# A nanobody against a YlxR domain-containing protein

The target is a YlxR domain-containing protein from Entomoplasmatales.

Target sequence: MENKHVVLRKDVSSNKMFPKLELIRIVKDKEGHIFIDQTRKANGRGVYIRPTLEALEKVKKTRALDRGLKTKVDEGIFDLLLEEIKNNWD

Starting nanobody, numbered sequentially rather than by an antibody scheme: QVQLVESGGGSVQAGGSLRLSCAASGNVSSIYVMGWFRQGPGKEREGVASINTRVDYTYYTDSVKGRFTISQDNAKNTIYLQMNSLKPEDTAMYFCAGLTEAALYNLKPGDYDYWGRGTQVTVSS

Predicted structure:
Amino acid sequence: MENKHVVLRKDVSSNKMFPKLELIRIVKDKEGHIFIDQTRKANGRGVYIRPTLEALEKVKKTRALDRGLKTKVDEGIFDLLLEEIKNNWD
Amino acid sequence: QVQLVESGGGSVQAGGSLRLSCAASGNVSSIYVMGWFRQGPGKEREGVASINTRVDYTYYTDSVKGRFTISQDNAKNTIYLQMNSLKPEDTAMYFCAGLTEAALYNLKPGDYDYWGRGTQVTVSS
Repeated sequence: MENKHVVLRKDVSSNKMFPKLELIRIVKDKEGHIFIDQTRKANGRGVYIRPTLEALEKVKKTRALDRGLKTKVDEGIFDLLLEEIKNNWD
Repeated sequence: QVQLVESGGGSVQAGGSLRLSCAASGNVSSIYVMGWFRQGPGKEREGVASINTRVDYTYYTDSVKGRFTISQDNAKNTIYLQMNSLKPEDTAMYFCAGLTEAALYNLKPGDYDYWGRGTQVTVSS
């Protein structure tokens, strides 16, 4: 449930709702390029994930990114997510 | 704020090899992906290869797979393009480019933020 002053999005690793600013957004644009959207404003299909190693491991196992982005996701994305978590989310 | 300088271009007979280098300086920590692009006579600039320098992920356009290899030396902030089995259709001005978007790869020239001046590659039959 969203609230009046905080925008919530579903974390695809747990299917629970979190403040949008606490989540990493991954986008597939109309050409099919997949990237971490640090602006949260990029056009395209987006999914959100908690910036934790636990969430990352879970989506690797469940393939939640593939389902959320409606495409087969290159395994290299998980290396990129790990780097994002370590460098920008401590 | 990022400067890119290409080198290694030249003329070579078909079947020969060349190695391009691109040295990056300035705010290099802002770059996720570096790429090689080329523009032949009367053609639009096209992507050749890209490398995500943080996770060492490489990607190639189909026409160069198996012949070209992109690589990096992180200590020197430099990427390379080893071009083997060169063909006359590889003749082009080759450009180095840098992308600040956090992507695994990208071969779209319009998405790139920084550009070098280019180095000419000419392959004669």

Every structure and binding outcome here comes from computation, with no experimental measurement behind it.

## CDR3 near the target's H33, and CDR1

As a variant of the starting nanobody, Y105D is predicted to be a far weaker binder. Y105, in CDR3, only grazes the target's H33, yet with aspartate there the complex cannot be modelled reliably. So light a contact does not explain so large a loss.

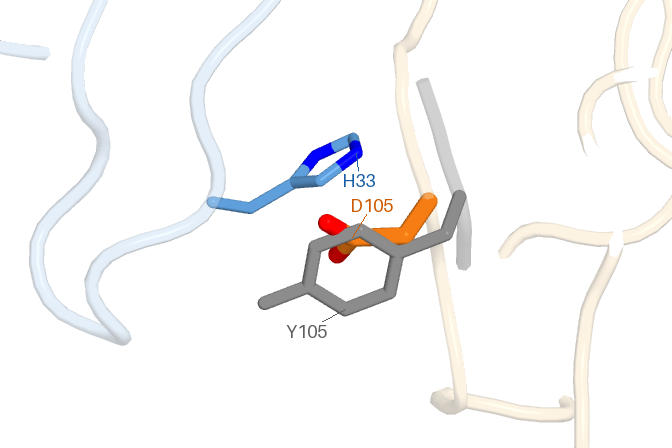
Y105D beside target H33, with the old side chain gray, the new one orange and target residues blue. Only one of the repeated predictions is pictured each time, with dashes for its possible hydrogen bonds; some don't hold up in repeat predictions, and the text doesn't count them.

The binder with Y32L should bind far less avidly than the running best, still the starting sequence. Y32, in CDR1, hydrogen-bonds to the target's Q38 and rests against its L80. Leucine is hydrophobic but has neither the ring nor the hydroxyl, and the variant finds no convincing position on the target.

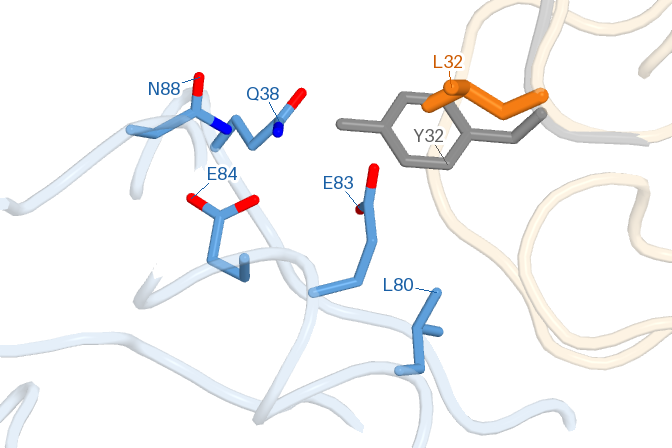
Y32L laid onto the earlier design's pose, with target Q38, L80, E83, E84 and N88.

Set against the running best, Y32K has far inferior predicted binding. Lysine might seem suited to the target's nearby E83 and E84, but no dependable binding mode emerges. A flexible, charged chain is probably a poor substitute for a ring lying against target L80.

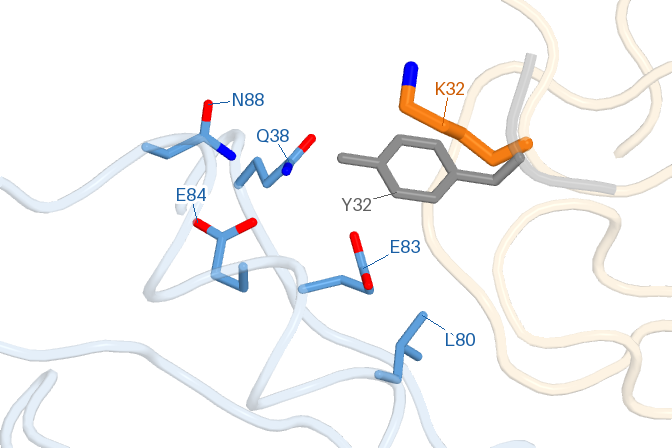
Y32K with target Q38, L80, E83, E84 and N88.

## CDR2 at the target's D74 and D79

I'd call Y57K a predicted loser for binding. Y57, in CDR2, both leans on the target's D74 and hydrogen-bonds to it. Lysine could in principle pair with that aspartate, but the binder's placement becomes uncertain, suggesting that aromatic surface matters more here than complementary charge.

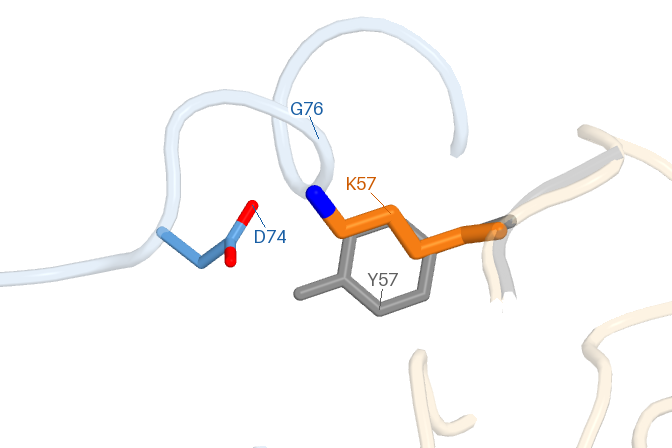
Y57K with target D74 and G76.

Swap in V55K and the nanobody is expected to end up a much weaker binder. Its V55 sits against D79 in the target's helix, whereas the lysine design cannot be placed with confidence. Despite the neighbouring acid, this spot may need a compact side chain.

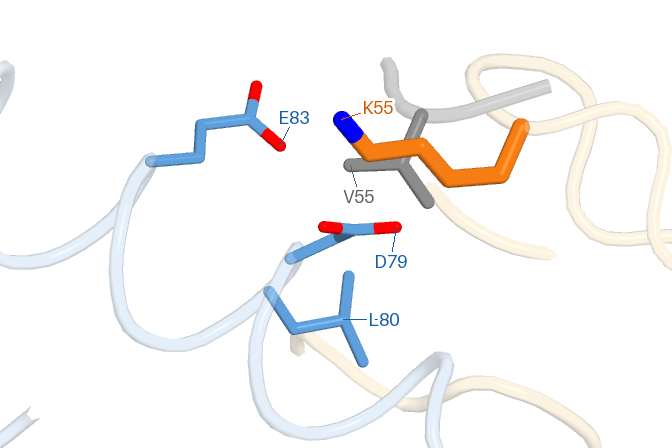
V55K with target D79, L80 and E83.

## CDR3 along the target's strand

With A103L, modelled binding appears sharply diminished. The binder's A103 lightly brushes target I34, F35 and L80, which might look like a pocket waiting to be filled. Leucine yields no trustworthy complex, so I suspect there is too little room for it.

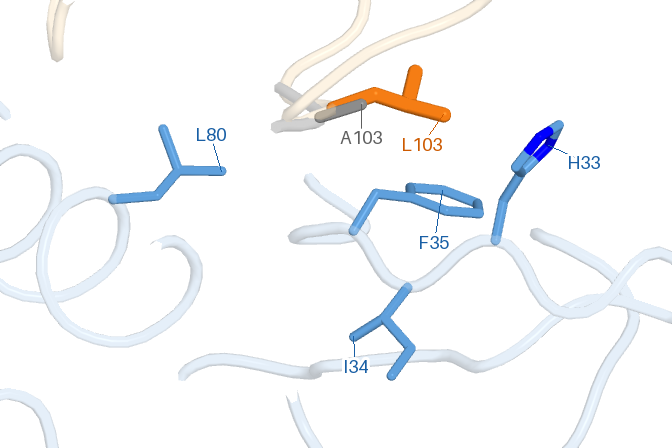
A103L with target H33, I34, F35 and L80.

A102P is a weaker predicted binder than the running best. The binder's A102 makes a main-chain hydrogen bond with the backbone of target I36, and with proline the docking is uncertain. Proline lacks an amide hydrogen and restricts backbone geometry, either of which could spoil that pairing.

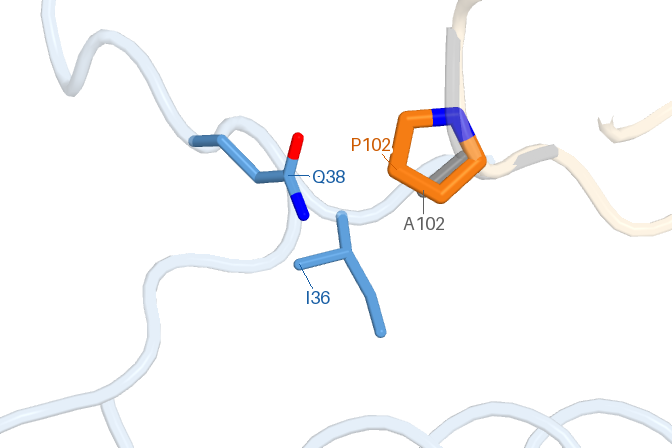
A102P with target I36 and Q38.

## CDR2 at the approach to the helix

The binder with Y57W should bind more avidly than the running best, and this mutation is carried forward. Tryptophan gives up the hydrogen bond to target D74 but lies against both D74 and G76, while the binder's L104 loses its own contact with D74. Glycine leaves the backbone exposed, and covering it with a broader ring plausibly outweighs those losses.

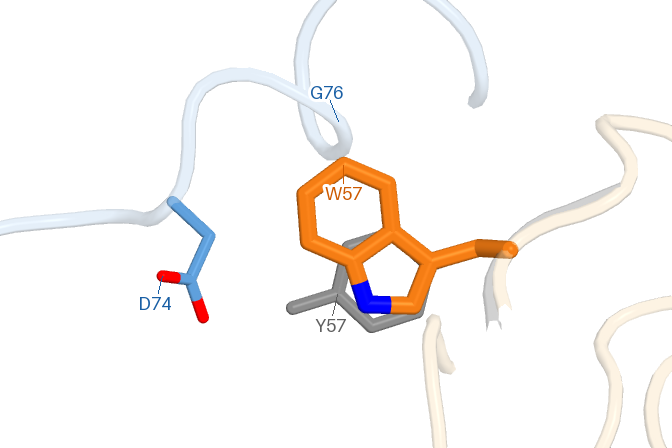
Y57W with target D74 and G76.

## CDR1 and CDR3 across the strand and helix

Against the running best, now carrying W57, Y32N has far inferior computed binding. The binder's tyrosine hydrogen-bonds to target Q38 and presses against both Q38 and L80; asparagine leaves no credible bound arrangement. Its amide can form hydrogen bonds but is probably too short to span this site.

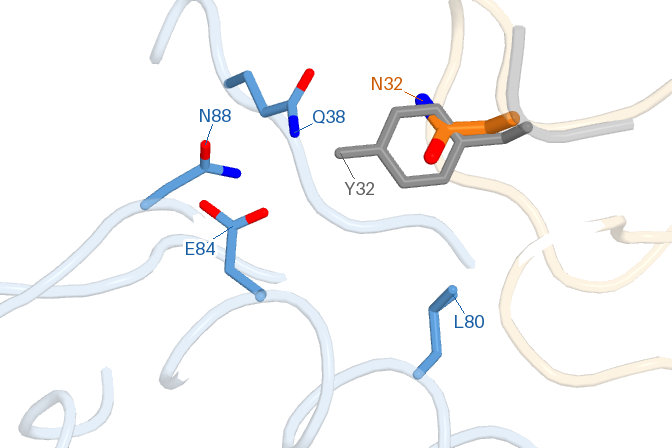
Y32N with target Q38, L80, E84 and N88.

I'd count E101G as a loser for predicted binding. E101, in CDR3, lies against the target's F35, while glycine makes no lasting contact, and the binder's L104 also comes away from target I77. Lost side-chain surface and a looser loop could both contribute.

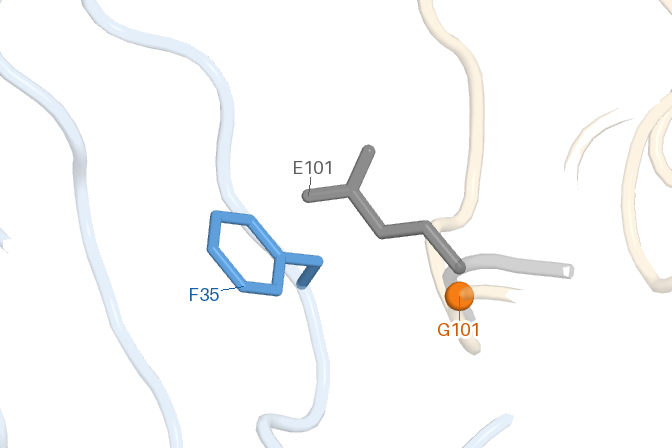
E101G with target F35.

Put in L104N and the design ends up a far weaker binder in the prediction. L104, in CDR3, nestles against G76 and I77 of the target's helix. With asparagine the complex is poorly defined, as one might expect when a polar amide is asked to cover a nonpolar patch.

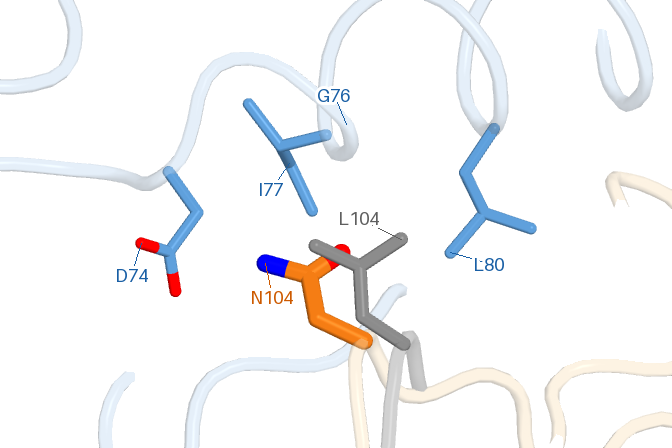
L104N laid onto the earlier design's pose, with target D74, G76, I77 and L80.

In the presence of Y32F, computed binding appears diminished. Removing just the hydroxyl eliminates the hydrogen bond to target Q38, and the ring now only skims Q38 and L80. The binder's R54 also loses its packing and salt bridge with target E83, and its L104 loses target I77. The hydroxyl may therefore help seat all three loops.

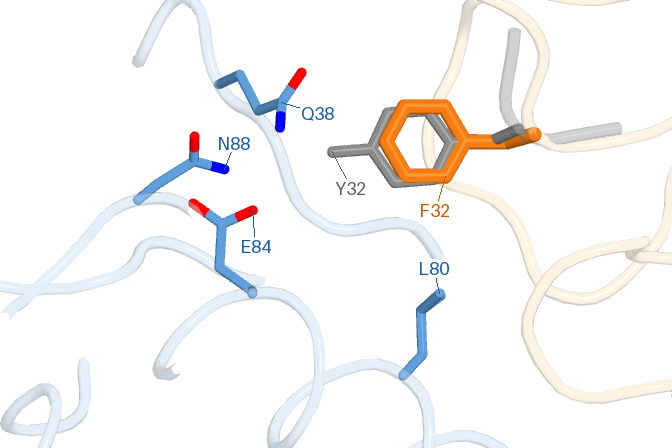
Y32F with target Q38, L80, E84 and N88.

## CDR3 over the target's F35 and H33

As a variant of the running best, E101R is a stronger predicted binder, and it is kept alongside Y57W. Both side chains rest on target F35, so that contact does not explain the gain. A reasonable inference is electrostatic: a positive charge replaces a negative one near the target's D29.

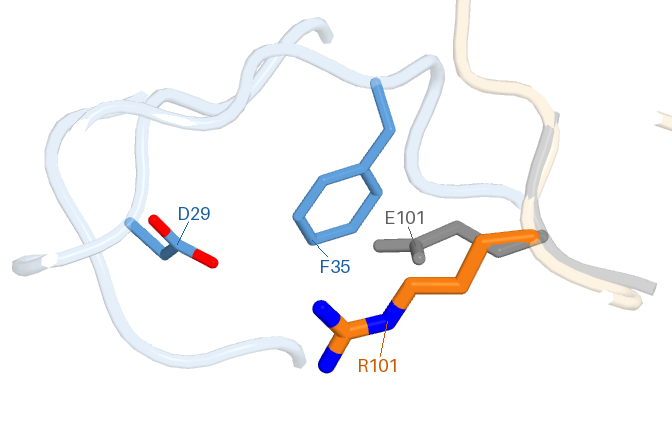
E101R with target D29 and F35.

The binder with R101Y should bind less avidly than this new running best. Tyrosine still meets target F35, but the binder's Y32 loses its contact with target L80. Pairing two aromatic rings apparently does not make up for that loss and the missing charge.

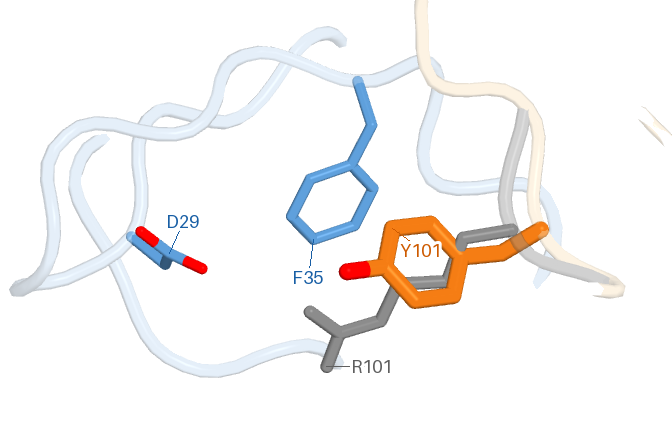
R101Y with target D29 and F35.

Compared with the running best, R101S is inferior in modelled binding. Arginine reaches target F35, whereas serine holds no consistent contact with the target. As with glycine, the likely trouble is lack of reach, here compounded by removing the positive charge.

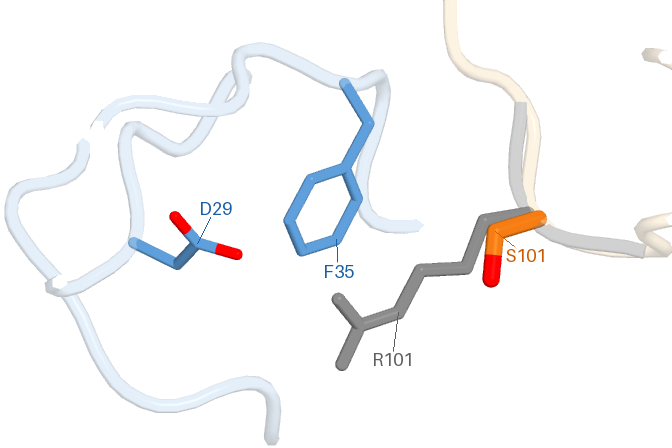
R101S with target D29 and F35.

I'd call L107N a predicted winner, and it joins Y57W/E101R in the running best. L107, in CDR3, makes only glancing contact with target H33, while asparagine hydrogen-bonds to it. The gain probably comes from exchanging an underused hydrophobic group for a polar partner to the histidine.

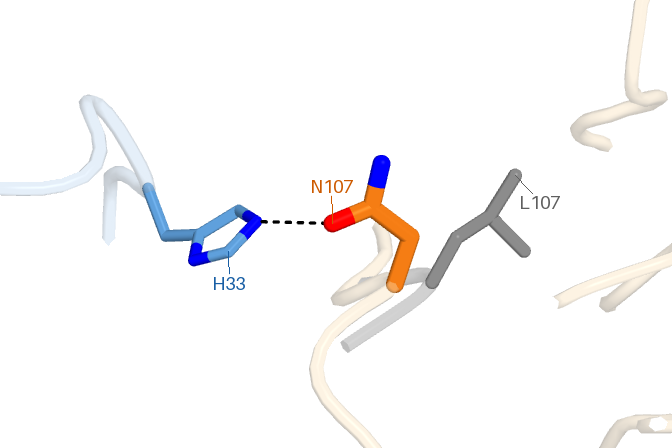
L107N with target H33.

## The three loops facing the helix

Swap in L104W and the nanobody is expected to bind far more weakly. In the running best, L104 fits against target G76, I77 and L80; with tryptophan no reliable fit is found. Taken with L104N, this suggests that the site selects for size as well as hydrophobicity.

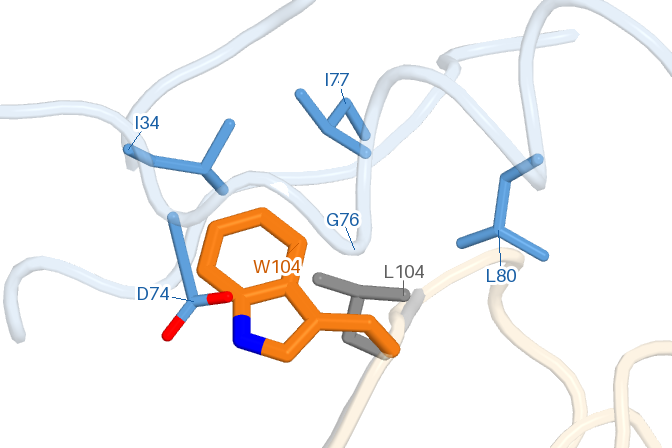
L104W with target I34, D74, G76, I77 and L80.

With Y32Q, predicted binding appears reduced. Tyrosine's hydrogen bond to target Q38 and its packing against L80 dwindle to faint contacts. The binder's A102 gains packing against target I36, but its R54 loses both packing and the salt bridge with target E83, as happened with Y32F. Neither a polar tip nor a ring seems sufficient alone.

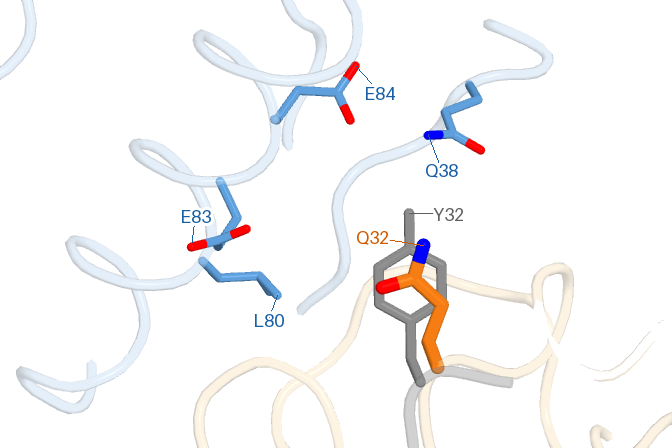
Y32Q with target Q38, L80, E83 and E84.

R54Y is computed to be a weaker binder than the running best. R54, in CDR2, lies along target E83 and forms a salt bridge with it, whereas tyrosine merely brushes target E83 and N87. The binder's V55 picks up contact with target L80, apparently too little to replace the ion pair.

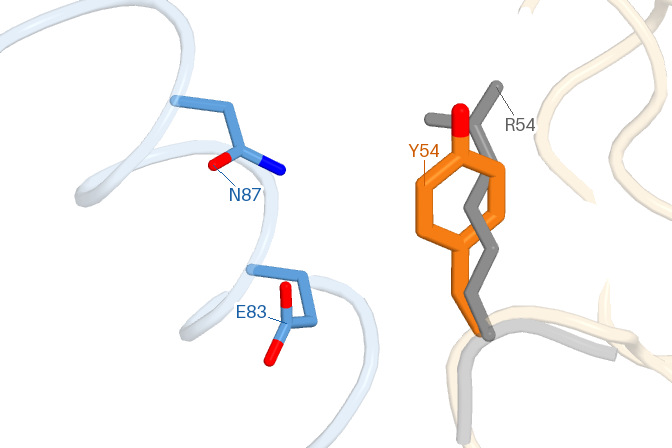
R54Y with target E83 and N87.

## The whole interface

The best design overall is Y57W/E101R/L107N, with a confidently modelled interface and far better predicted binding than the starting nanobody.

Final sequence: QVQLVESGGGSVQAGGSLRLSCAASGNVSSIYVMGWFRQGPGKEREGVASINTRVDWTYYTDSVKGRFTISQDNAKNTIYLQMNSLKPEDTAMYFCAGLTRAALYNNKPGDYDYWGRGTQVTVSS

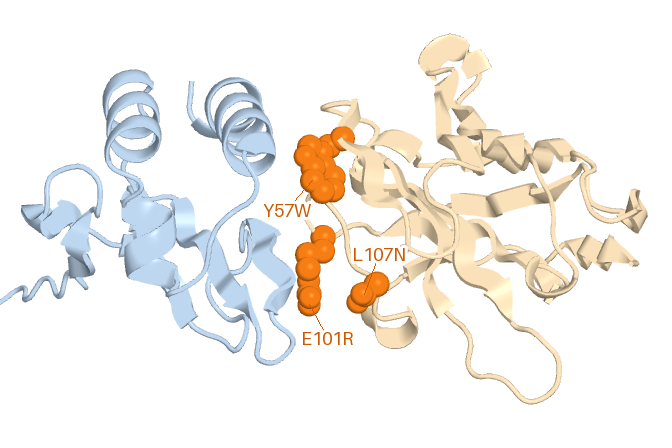
The final complex, with the target pale blue, the binder pale orange and side chains that differ from the start as orange spheres.

Around the target's helix, the predictions favor closely fitted side chains. Binder position 32 wants tyrosine, with its hydroxyl for target Q38 and its ring for L80. Position 104 wants a medium-sized hydrophobe, leucine, against target G76, I77 and L80. In CDR2, the preferences are arginine at 54 for target E83, compact valine at 55 against target D79, and a broad aromatic at 57 over target D74.

Along the target's strands, they favor alanine at binder position 102, preserving the backbone bond to target I36, and at 103, against target F35. Arginine does best at 101, where in the final model it rests on target F35 and forms a salt bridge with D29, an acid that also lies close to the binder's D111. The binder's N106 and N107 meet target H33 through packing and a hydrogen bond respectively, and its K108 pairs with target E31.

The predictions argue against replacing the binder's Y32, adding bulk at 103 or 104, making 104 polar, shortening 101, or placing proline at 102 or aspartate at 105. Although the target surface is acidic, positive charge is favored only in particular places: arginine suits 54 and 101, while lysine at 32, 55 or 57 lowers predicted binding.